Designing an antibody Fv against a Sphingopyxis SH3b domain-containing protein

Target sequence: MLSMTTALALAMQTAAVPAPPACPAGLAAGSARIWVYSAPSAGARKTAKLRPGSPLFICNANAGWLYVLYRDRRHSCPGTAAGLDLRYTSTCASGWLPRHRVAIVSR

Starting design, numbered sequentially along each chain: VH: EVQLVESGGGLVQPGGSLRLSCAASGYNIRDNIQHWVRQAPGKGLEWVGMIMPKFSTTRFNPNFKDRFTISADTSKNTAYLQMNSLRAEDTAVYYCATDTKDTNSLDYWGQGTLVTVSS VL: DIQMTQSPSSLSASVGDRVTITCKSSQSLYIVHLQKNALAWYQQKPGKAPKLLIYWASSLQSGVPSRFSGSGSGTDFTLTISSLQPEDFATYYCQQNHSVPHTFGQGTKVEIK

Structure prediction before any mutation:
């Protein structure tokens, strides 16, 4: 049974103004650097390498892979702990990571 | 009800500077993306750059990065294009445009302001 | 940077004709997380600002007549006017919004025959 606080929060999110679509915030997980892939496959071309703890935004999934958007030297990719607004995605770098290498932090 | 009005165009000598304004009404520029697009006489459209006022972040066409800056004053609901070191090839109509919906496209445009760079 | 190439550069047509304009990008415009192609079409009449017609390659902007349609995916896109009207004689531009810098095609001028 949902608590009164939880039910009210859900109602407020859906009743006032349509929330813009957003990708949840996350972090690159683990202790080693992580390759970013061009496709959701271990055989795909590696396009970048991220440090553990690198902020990222989770925008899609395919089986054991997550499609992430992120900031780098050439990409501003503005977002917050609440996520990345989909209108800003053209400013981001992107690619696929194994699901277990991504920790979700947006709640 | 959305309106964008550019101003500040005119005649300027090569090497000069000019600041264009884009006064917006009917929406809040803080929560949207403001763009500048130019069109030289008889030519096509060229994207100049954009500002995301919520994040104080700008992006530019590389051809303009070191000469042009984009800013916004959210209290006046106005975006600006500062142009320095102007050249004859910068002669164009300058439009402001906005992406106010999740179309990822320029859904509203101003009327444009003419900048002429000539001796 | 993504280059956008339109074809043809100009065309002549009569009222009532079906008109097709193509736009090719040097890279795919498909956005995985949106499952959409970041391609827009604009109409511009002399002395006027451009007007948005189509966004996401095939979505019709509010207030735009249904004779306008967009299609395509990846790198190849088409704007179609099913029955050309007198007010449709204009220049048409495609634009990619996939990656900064956003870029326009060179334009296609549609003239009365």
């Amino acid at each position: 049974m949902l608590s009164m606080t939880t039910a009210l929060a859900l109602a407020m999110q859906t009743a006032a103004v349509p929330a813009p679509p957003a990708c949840p915030a996350g972090l690159a997980a683990g202790s080693a650097r992580i390759w970013v892939y061009s496709a959701p496959s271990a055989g795909a071309r590696k396009t970048a390498k991220l440090r553990p703890g690198s902020p990222l935004f989770i925008c899609n999934a395919n089986a054991g892979w997550l499609y992430v958007l992120y900031r780098d030297r050439r990409h501003s990719c503005p977002g917050t702990a609440a996520g990345l607004d989909l209108r800003y995605t053209s400013t981001c770098a992107s690619g696929w990571l194994p699901r277990h290498r991504v920790a979700i932090v947006s709640r | 009800e959305v309106q964008l009005v550019e101003s500040g165009g005119g005649l300027v000598q090569p090497g000069g500077s000019l600041r264009l304004s884009c006064a917006a009404s009917g929406y809040n520029i803080r929560d949207n993306i403001q763009h500048w697009v130019r069109q030289a006489p008889g030519k096509g459209l060229e994207w100049v750059g954009m500002i995301m006022p919520k994040f104080s972040t700008t992006r530019f066409n590389p051809n303009f990065k070191d000469r042009f800056t984009i800013s916004a004053d959210t209290s006046k609901n106005t975006a600006y294009l500062q142009m320095n070191s102007l050249r004859a090839e910068d002669t164009a109509v300058y439009y402001c445009a906005t992406d106010t919906k999740d179309t990822n496209s320029l859904d509203y445009w101003g009327q444009g302001t003419l900048v002429t760079v000539s001796s | 940077d993504i280059q956008m190439t339109q074809s043809p550069s100009s065309l002549s047509a009569s009222v009532g004709d079906r008109v097709t304009i193509t736009c090719k990008s040097s890279q795919s415009l498909y956005i995985v997380h949106l499952q959409k192609n970041a391609l827009a079409w604009y109409q511009q009449k002399p002395g006027k600002a451009p007007k948005l017609l189509i966004y996401w390659a095939s979505s019709l902007q509010s207030g735009v007549p249904s004779r306008f349609s967009g299609s395509g995916s990846g790198t190849d896109f088409t704007l179609t006017i099913s029955s050309l009207q007198p007010e449709d004689f204009a220049t048409y531009y495609c634009q990619q919004n996939h990656s900064v810098p956003h870029t326009f095609g060179q334009g296609t001028k549609v003239e009365i025959k």

All structures here are computed, and every gain, loss or tie in binding is a prediction rather than a measurement.

1. Problem: Light-chain His33 in CDR-L1 rests against target Cys59, Tyr67, Leu69 and Thr89. What does the replacement His33Arg do? Solution: The variant underperforms the starting design in silico by a wide margin, and no binding pose is reliably predicted. A compact ring probably fits this largely nonpolar patch better than a long, charged side chain. The starting design remains the working design.

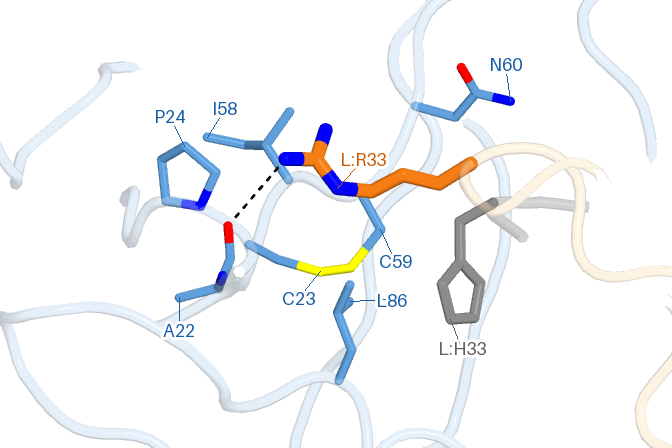
Light-chain His33Arg, with the old side chain gray, the new one orange, and target residues including Cys59, Asn60 and Leu86 blue. These views use one predicted model apiece and draw its polar contacts as dashes; the text counts only contacts that most of the models share.

2. Problem: Heavy-chain Phe55 in CDR-H2 lies against target Pro78 and Tyr88, while light-chain Leu34 grazes target Leu86. How do heavy-chain Phe55Asn and light-chain Leu34Asp fare together? Solution: The pair falls far behind in silico and is dropped. Its placement on the target is uncertain. Both replacements put polar groups beside nonpolar surfaces, so either could be responsible.

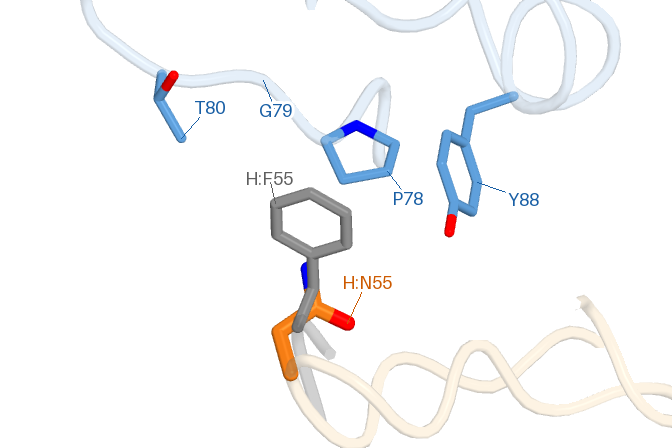
Heavy-chain Phe55Asn with target Pro78, Gly79, Thr80 and Tyr88.

3. Problem: Heavy-chain Ile33 in CDR-H1 contacts target Arg87 and Tyr88, and light-chain His102 in CDR-L3 hydrogen-bonds to target Ser90. What follows from heavy-chain Ile33Val with light-chain His102Asn? Solution: This variant underperforms badly in silico, and the working design stands. No dependable pose emerges. Valine is a carbon shorter and asparagine places its hydrogen-bonding atoms differently, but this variant cannot separate the two effects.

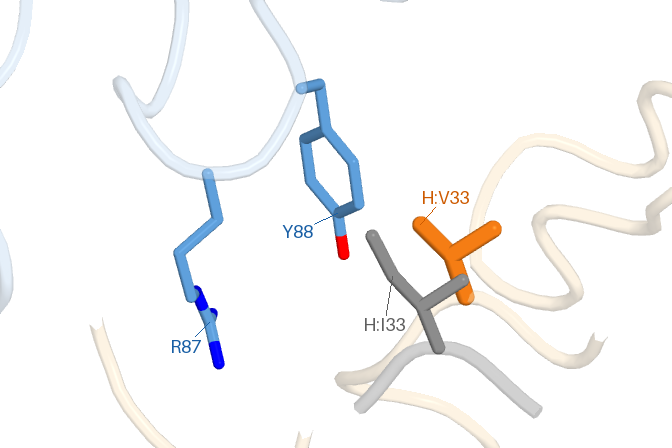
Heavy-chain Ile33Val with target Arg87 and Tyr88.

4. Problem: Heavy-chain Phe55 meets the rings of target Pro78 and Tyr88. What happens with the larger aromatic of Phe55Trp? Solution: In silico, tryptophan underperforms, so phenylalanine stays. The model cannot settle on a pose. The site may be sized for a single ring, making aromatic character alone insufficient.

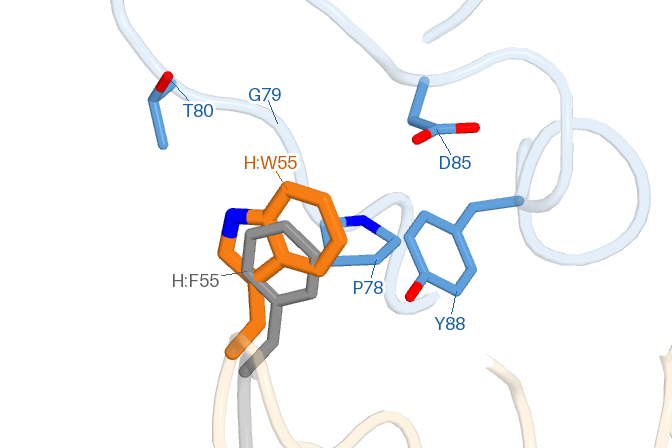
Heavy-chain Phe55Trp with target residues including Pro78, Asp85 and Tyr88.

5. Problem: Heavy-chain Ile33 touches both target Arg87 and Tyr88. What is the effect of Ile33Asp? Solution: The variant underperforms severely in silico and is set aside, with no credible pose. Aspartate could in principle pair with the arginine, but burying a charge against the tyrosine ring probably costs more than that would return.

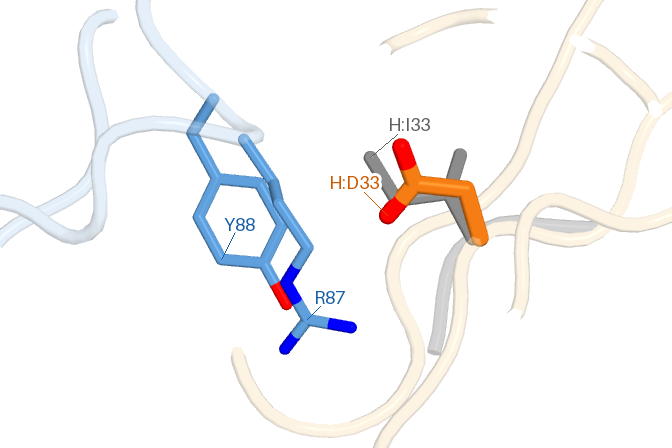
Heavy-chain Ile33Asp with target Arg87 and Tyr88.

6. Problem: Light-chain Ser99 in CDR-L3 only brushes target Ser90. How does Ser99Tyr compare? Solution: It outperforms in silico and becomes the working design. Tyrosine lies against target Arg74 and His75, and the pose shifts. In the heavy chain, the Asp31 backbone gains a hydrogen bond to target Tyr88, Lys54 forms a salt bridge with target Asp85, and Asp102 meets target Arg87. Heavy-chain Met52 leaves target Tyr88 and Thr91, and light-chain Val32 leaves target Tyr67. Reaching the Arg74–His75 loop plausibly helps, though the wider rearrangement may contribute.

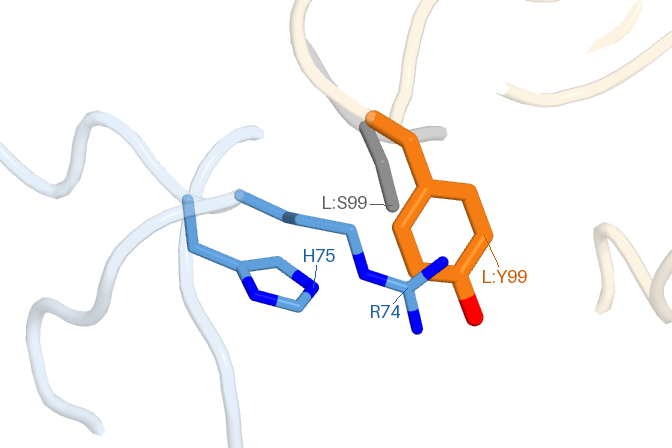
Light-chain Ser99Tyr with target Arg74 and His75.

7. Problem: In the current pose, light-chain Ile31 in CDR-L1 sits against target Ser90. What does Ile31Ser bring? Solution: The variant underperforms steeply in silico, and isoleucine is retained. No pose can be trusted, and one lost contact does not explain so large a drop. Serine may support the shape of CDR-L1 poorly.

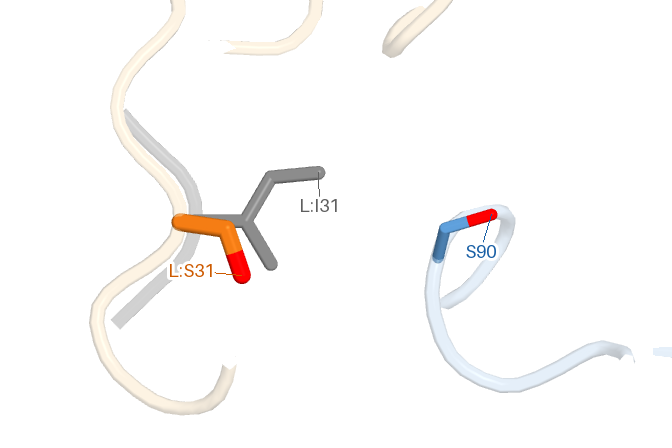
Light-chain Ile31Ser with target Ser90.

8. Problem: Heavy-chain Ile33 now leans on target Tyr88 alone. How does Ile33Val fare by itself? Solution: It roughly matches the working design in silico and is not adopted. Valine makes no consistent target contact, and light-chain His33 loses a hydrogen bond to target Tyr67. Its branched shape, like that of isoleucine, may matter more than the contact. This points toward light-chain His102Asn as the trouble in variant 3, although the background has since changed.

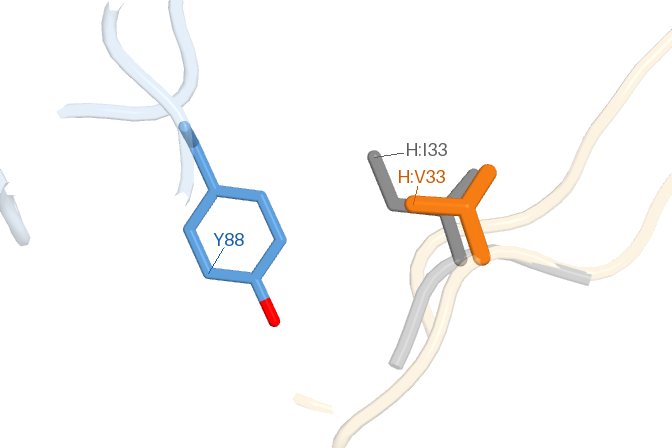
Heavy-chain Ile33Val with target Tyr88.

9. Problem: Heavy-chain Asn104 in CDR-H3 skims target Ser90 and Thr91, and light-chain Leu34 now presses on target Ser90. What comes of heavy-chain Asn104Met plus light-chain Leu34Ser? Solution: Together they underperform heavily in silico, and neither is kept. The pose is unresolved. Methionine may crowd the short target helix, or serine may leave a gap. Both variants that remove light-chain Leu34 fare poorly, but each carries a second replacement.

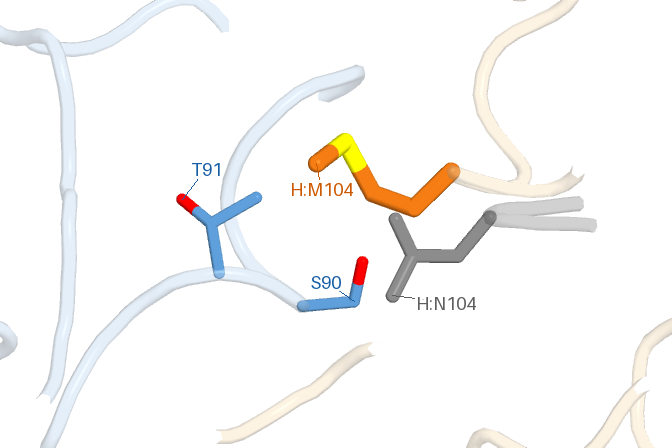
Heavy-chain Asn104Met with target Ser90 and Thr91.

10. Problem: Light-chain His98 in CDR-L3 lies against target His75 and hydrogen-bonds both to it and to the backbone of target Ser90. What does His98Thr do? Solution: Threonine underperforms by a long way in silico, so histidine stays. No convincing pose is found. The shorter side chain probably cannot span the target loop and helix as the imidazole ring does.

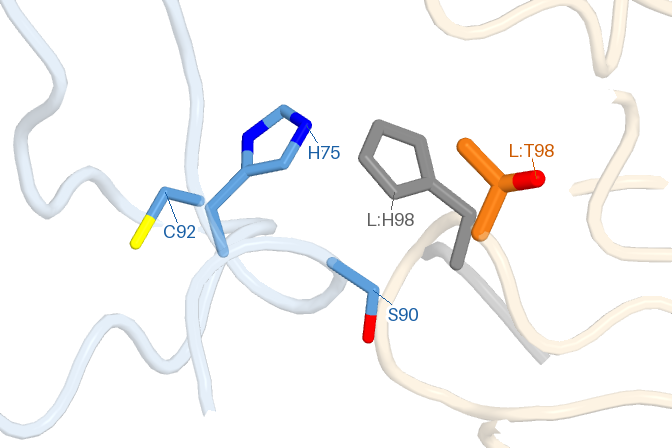
Light-chain His98Thr with target His75, Ser90 and Cys92.

11. Problem: Heavy-chain Arg59 in CDR-H2 hydrogen-bonds to the backbone of target Arg73 and His75, touches target Ser76, and lies near the like charge of target Arg71. Light-chain Tyr99 rests on target Arg74 and His75. How do heavy-chain Arg59Glu and light-chain Tyr99Asp fare? Solution: The pair greatly outperforms in silico and becomes the working design. The pose shifts: Glu59 hydrogen-bonds to the side chain and backbone of target Ser76 and contacts target Thr91, while Asp99 hydrogen-bonds to target His75. Heavy-chain Met52 regains target Tyr88 and Thr91, and light-chain Asp1 forms a salt bridge with target Arg74. Heavy-chain Asp31 loses its bond to target Tyr88, and heavy-chain Lys54 leaves both its salt bridge with target Asp85 and its unfavorable approach to target Arg87. Acidic groups likely suit this arginine-rich loop, but neither replacement can be credited alone.

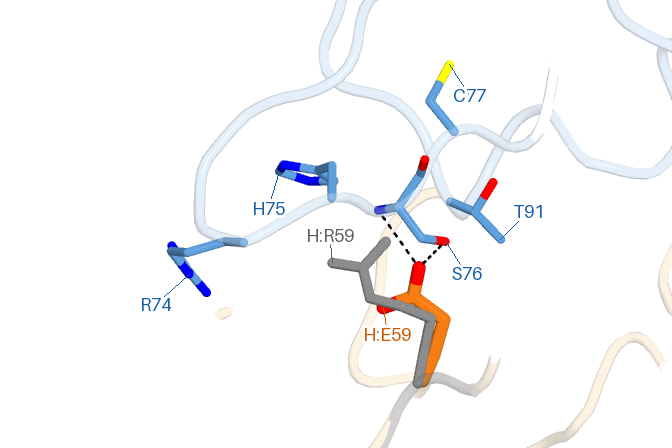
Heavy-chain Arg59Glu with target Arg74, His75, Ser76, Cys77 and Thr91.

12. Problem: Heavy-chain Met52 in CDR-H2 nestles among target Pro78, Tyr88 and Thr91. What is the result of Met52Asn? Solution: The variant underperforms sharply in silico and is discarded. It has no well-defined pose. A short polar amide presumably cannot fill the space that flexible, nonpolar methionine occupies.

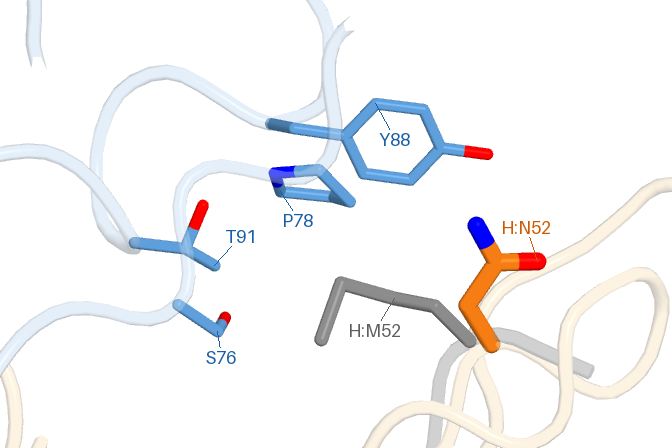
Heavy-chain Met52Asn with target Ser76, Pro78, Tyr88 and Thr91.

13. Problem: Light-chain Ile31 now contacts target Thr89. How does Ile31Asn compare? Solution: It outperforms in silico and is carried forward. Asparagine has no lasting target contact, but the backbone of neighboring light-chain Val32 gains a hydrogen bond to target Asn60, while light-chain His33 leaves target Leu69. The benefit may come through the shape of CDR-L1. Serine fared poorly here in an earlier background, so polarity alone is an unlikely explanation.

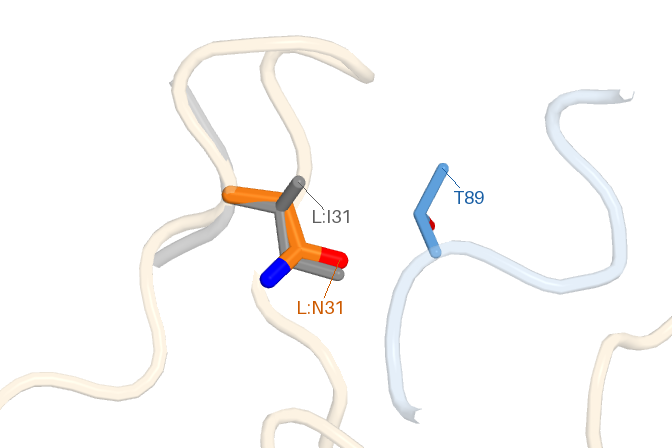
Light-chain Ile31Asn with target Thr89.

14. Problem: Light-chain Val32 touches target Asn60, Tyr67 and Trp96, and its backbone hydrogen-bonds to that asparagine. What does Val32Leu change? Solution: The two designs are about level in silico, and valine is retained. Leucine keeps the backbone bond and both aromatic contacts but no longer lies against target Asn60. Heavy-chain Asn104 gains a hydrogen bond to the backbone of target Arg87. The aromatic patch seems to accept either aliphatic side chain.

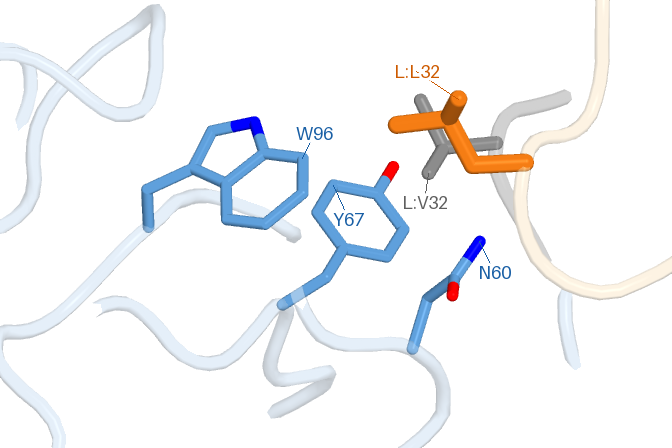
Light-chain Val32Leu with target Asn60, Tyr67 and Trp96.

15. Problem: Heavy-chain Ile33 still rests on target Tyr88. What happens with its isomer, in Ile33Leu? Solution: In silico, leucine underperforms dramatically and is not kept. Its pose is in doubt. Isoleucine and the tolerated valine both branch at the beta carbon, whereas leucine branches farther out, so shape appears to count for more than hydrophobicity alone.

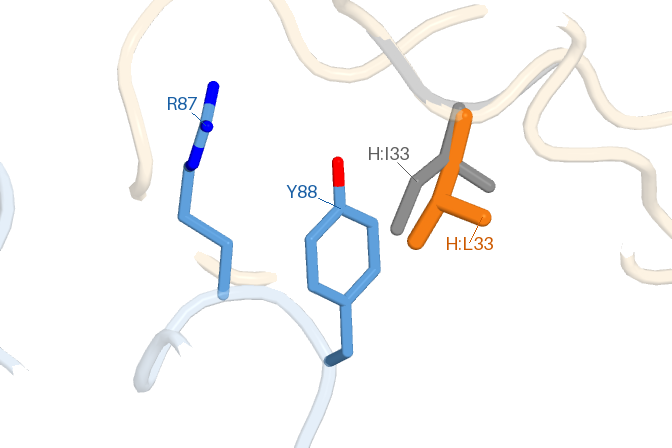
Heavy-chain Ile33Leu with target Arg87 and Tyr88.

16. Problem: With heavy-chain Ile33 beside the ring of target Tyr88, what does Ile33Trp do? Solution: The variant trails far behind in silico, leaving the working design unchanged. No reliable complex is predicted. The indole is probably too bulky, consistent with a preference for a compact, beta-branched residue.

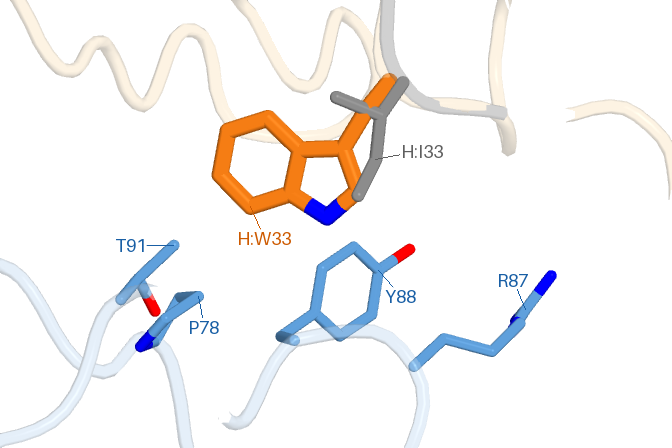
Heavy-chain Ile33Trp with target Pro78, Arg87, Tyr88 and Thr91.

The best design overall is variant 13, which carries heavy-chain Arg59Glu and light-chain Ile31Asn and Ser99Asp relative to the start. It far outperforms the starting design in silico, and its interface is predicted with confidence.

Final sequence: VH: EVQLVESGGGLVQPGGSLRLSCAASGYNIRDNIQHWVRQAPGKGLEWVGMIMPKFSTTEFNPNFKDRFTISADTSKNTAYLQMNSLRAEDTAVYYCATDTKDTNSLDYWGQGTLVTVSS VL: DIQMTQSPSSLSASVGDRVTITCKSSQSLYNVHLQKNALAWYQQKPGKAPKLLIYWASSLQSGVPSRFSGSGSGTDFTLTISSLQPEDFATYYCQQNHDVPHTFGQGTKVEIK

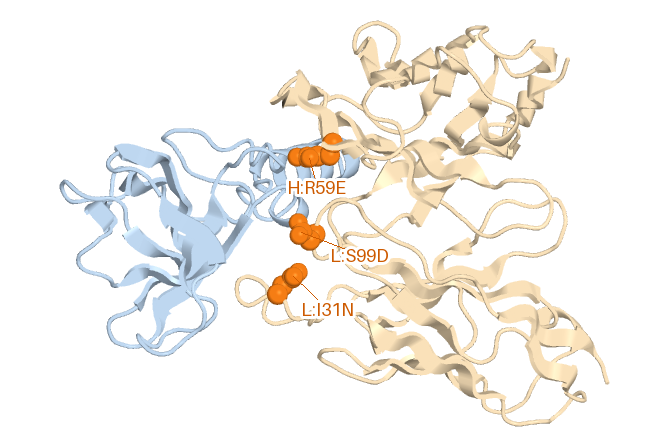
The whole final complex, with the target pale blue, the binder pale orange, and side chains that differ from the start as orange spheres.

Around target Pro78, Tyr88 and Thr91, the predictions favor closely fitted nonpolar side chains: methionine at heavy-chain 52, phenylalanine at heavy-chain 55, and isoleucine or valine at heavy-chain 33. At the basic target loop, they favor heavy-chain Glu59 and light-chain Asp99 as a pair, hydrogen-bonding to target Ser76 and His75.

On the target strands, they favor valine or leucine at light-chain 32, against Tyr67 and Trp96 and with a backbone bond to Asn60. Its light-chain neighbors are best as Asn31 and His33, the latter meeting target Cys59 and Thr89. Light-chain His98 is worth keeping too. Light-chain Val100 and His102 hold target Ser90 by hydrogen bonds, and light-chain Leu34 covers target Leu86, though none of these three is tested alone.

The predictions argue against aspartate, leucine or tryptophan at heavy-chain 33, asparagine at heavy-chain 52 and tryptophan at heavy-chain 55. In the light chain, they disfavor serine at 31, arginine at 33 and threonine at 98.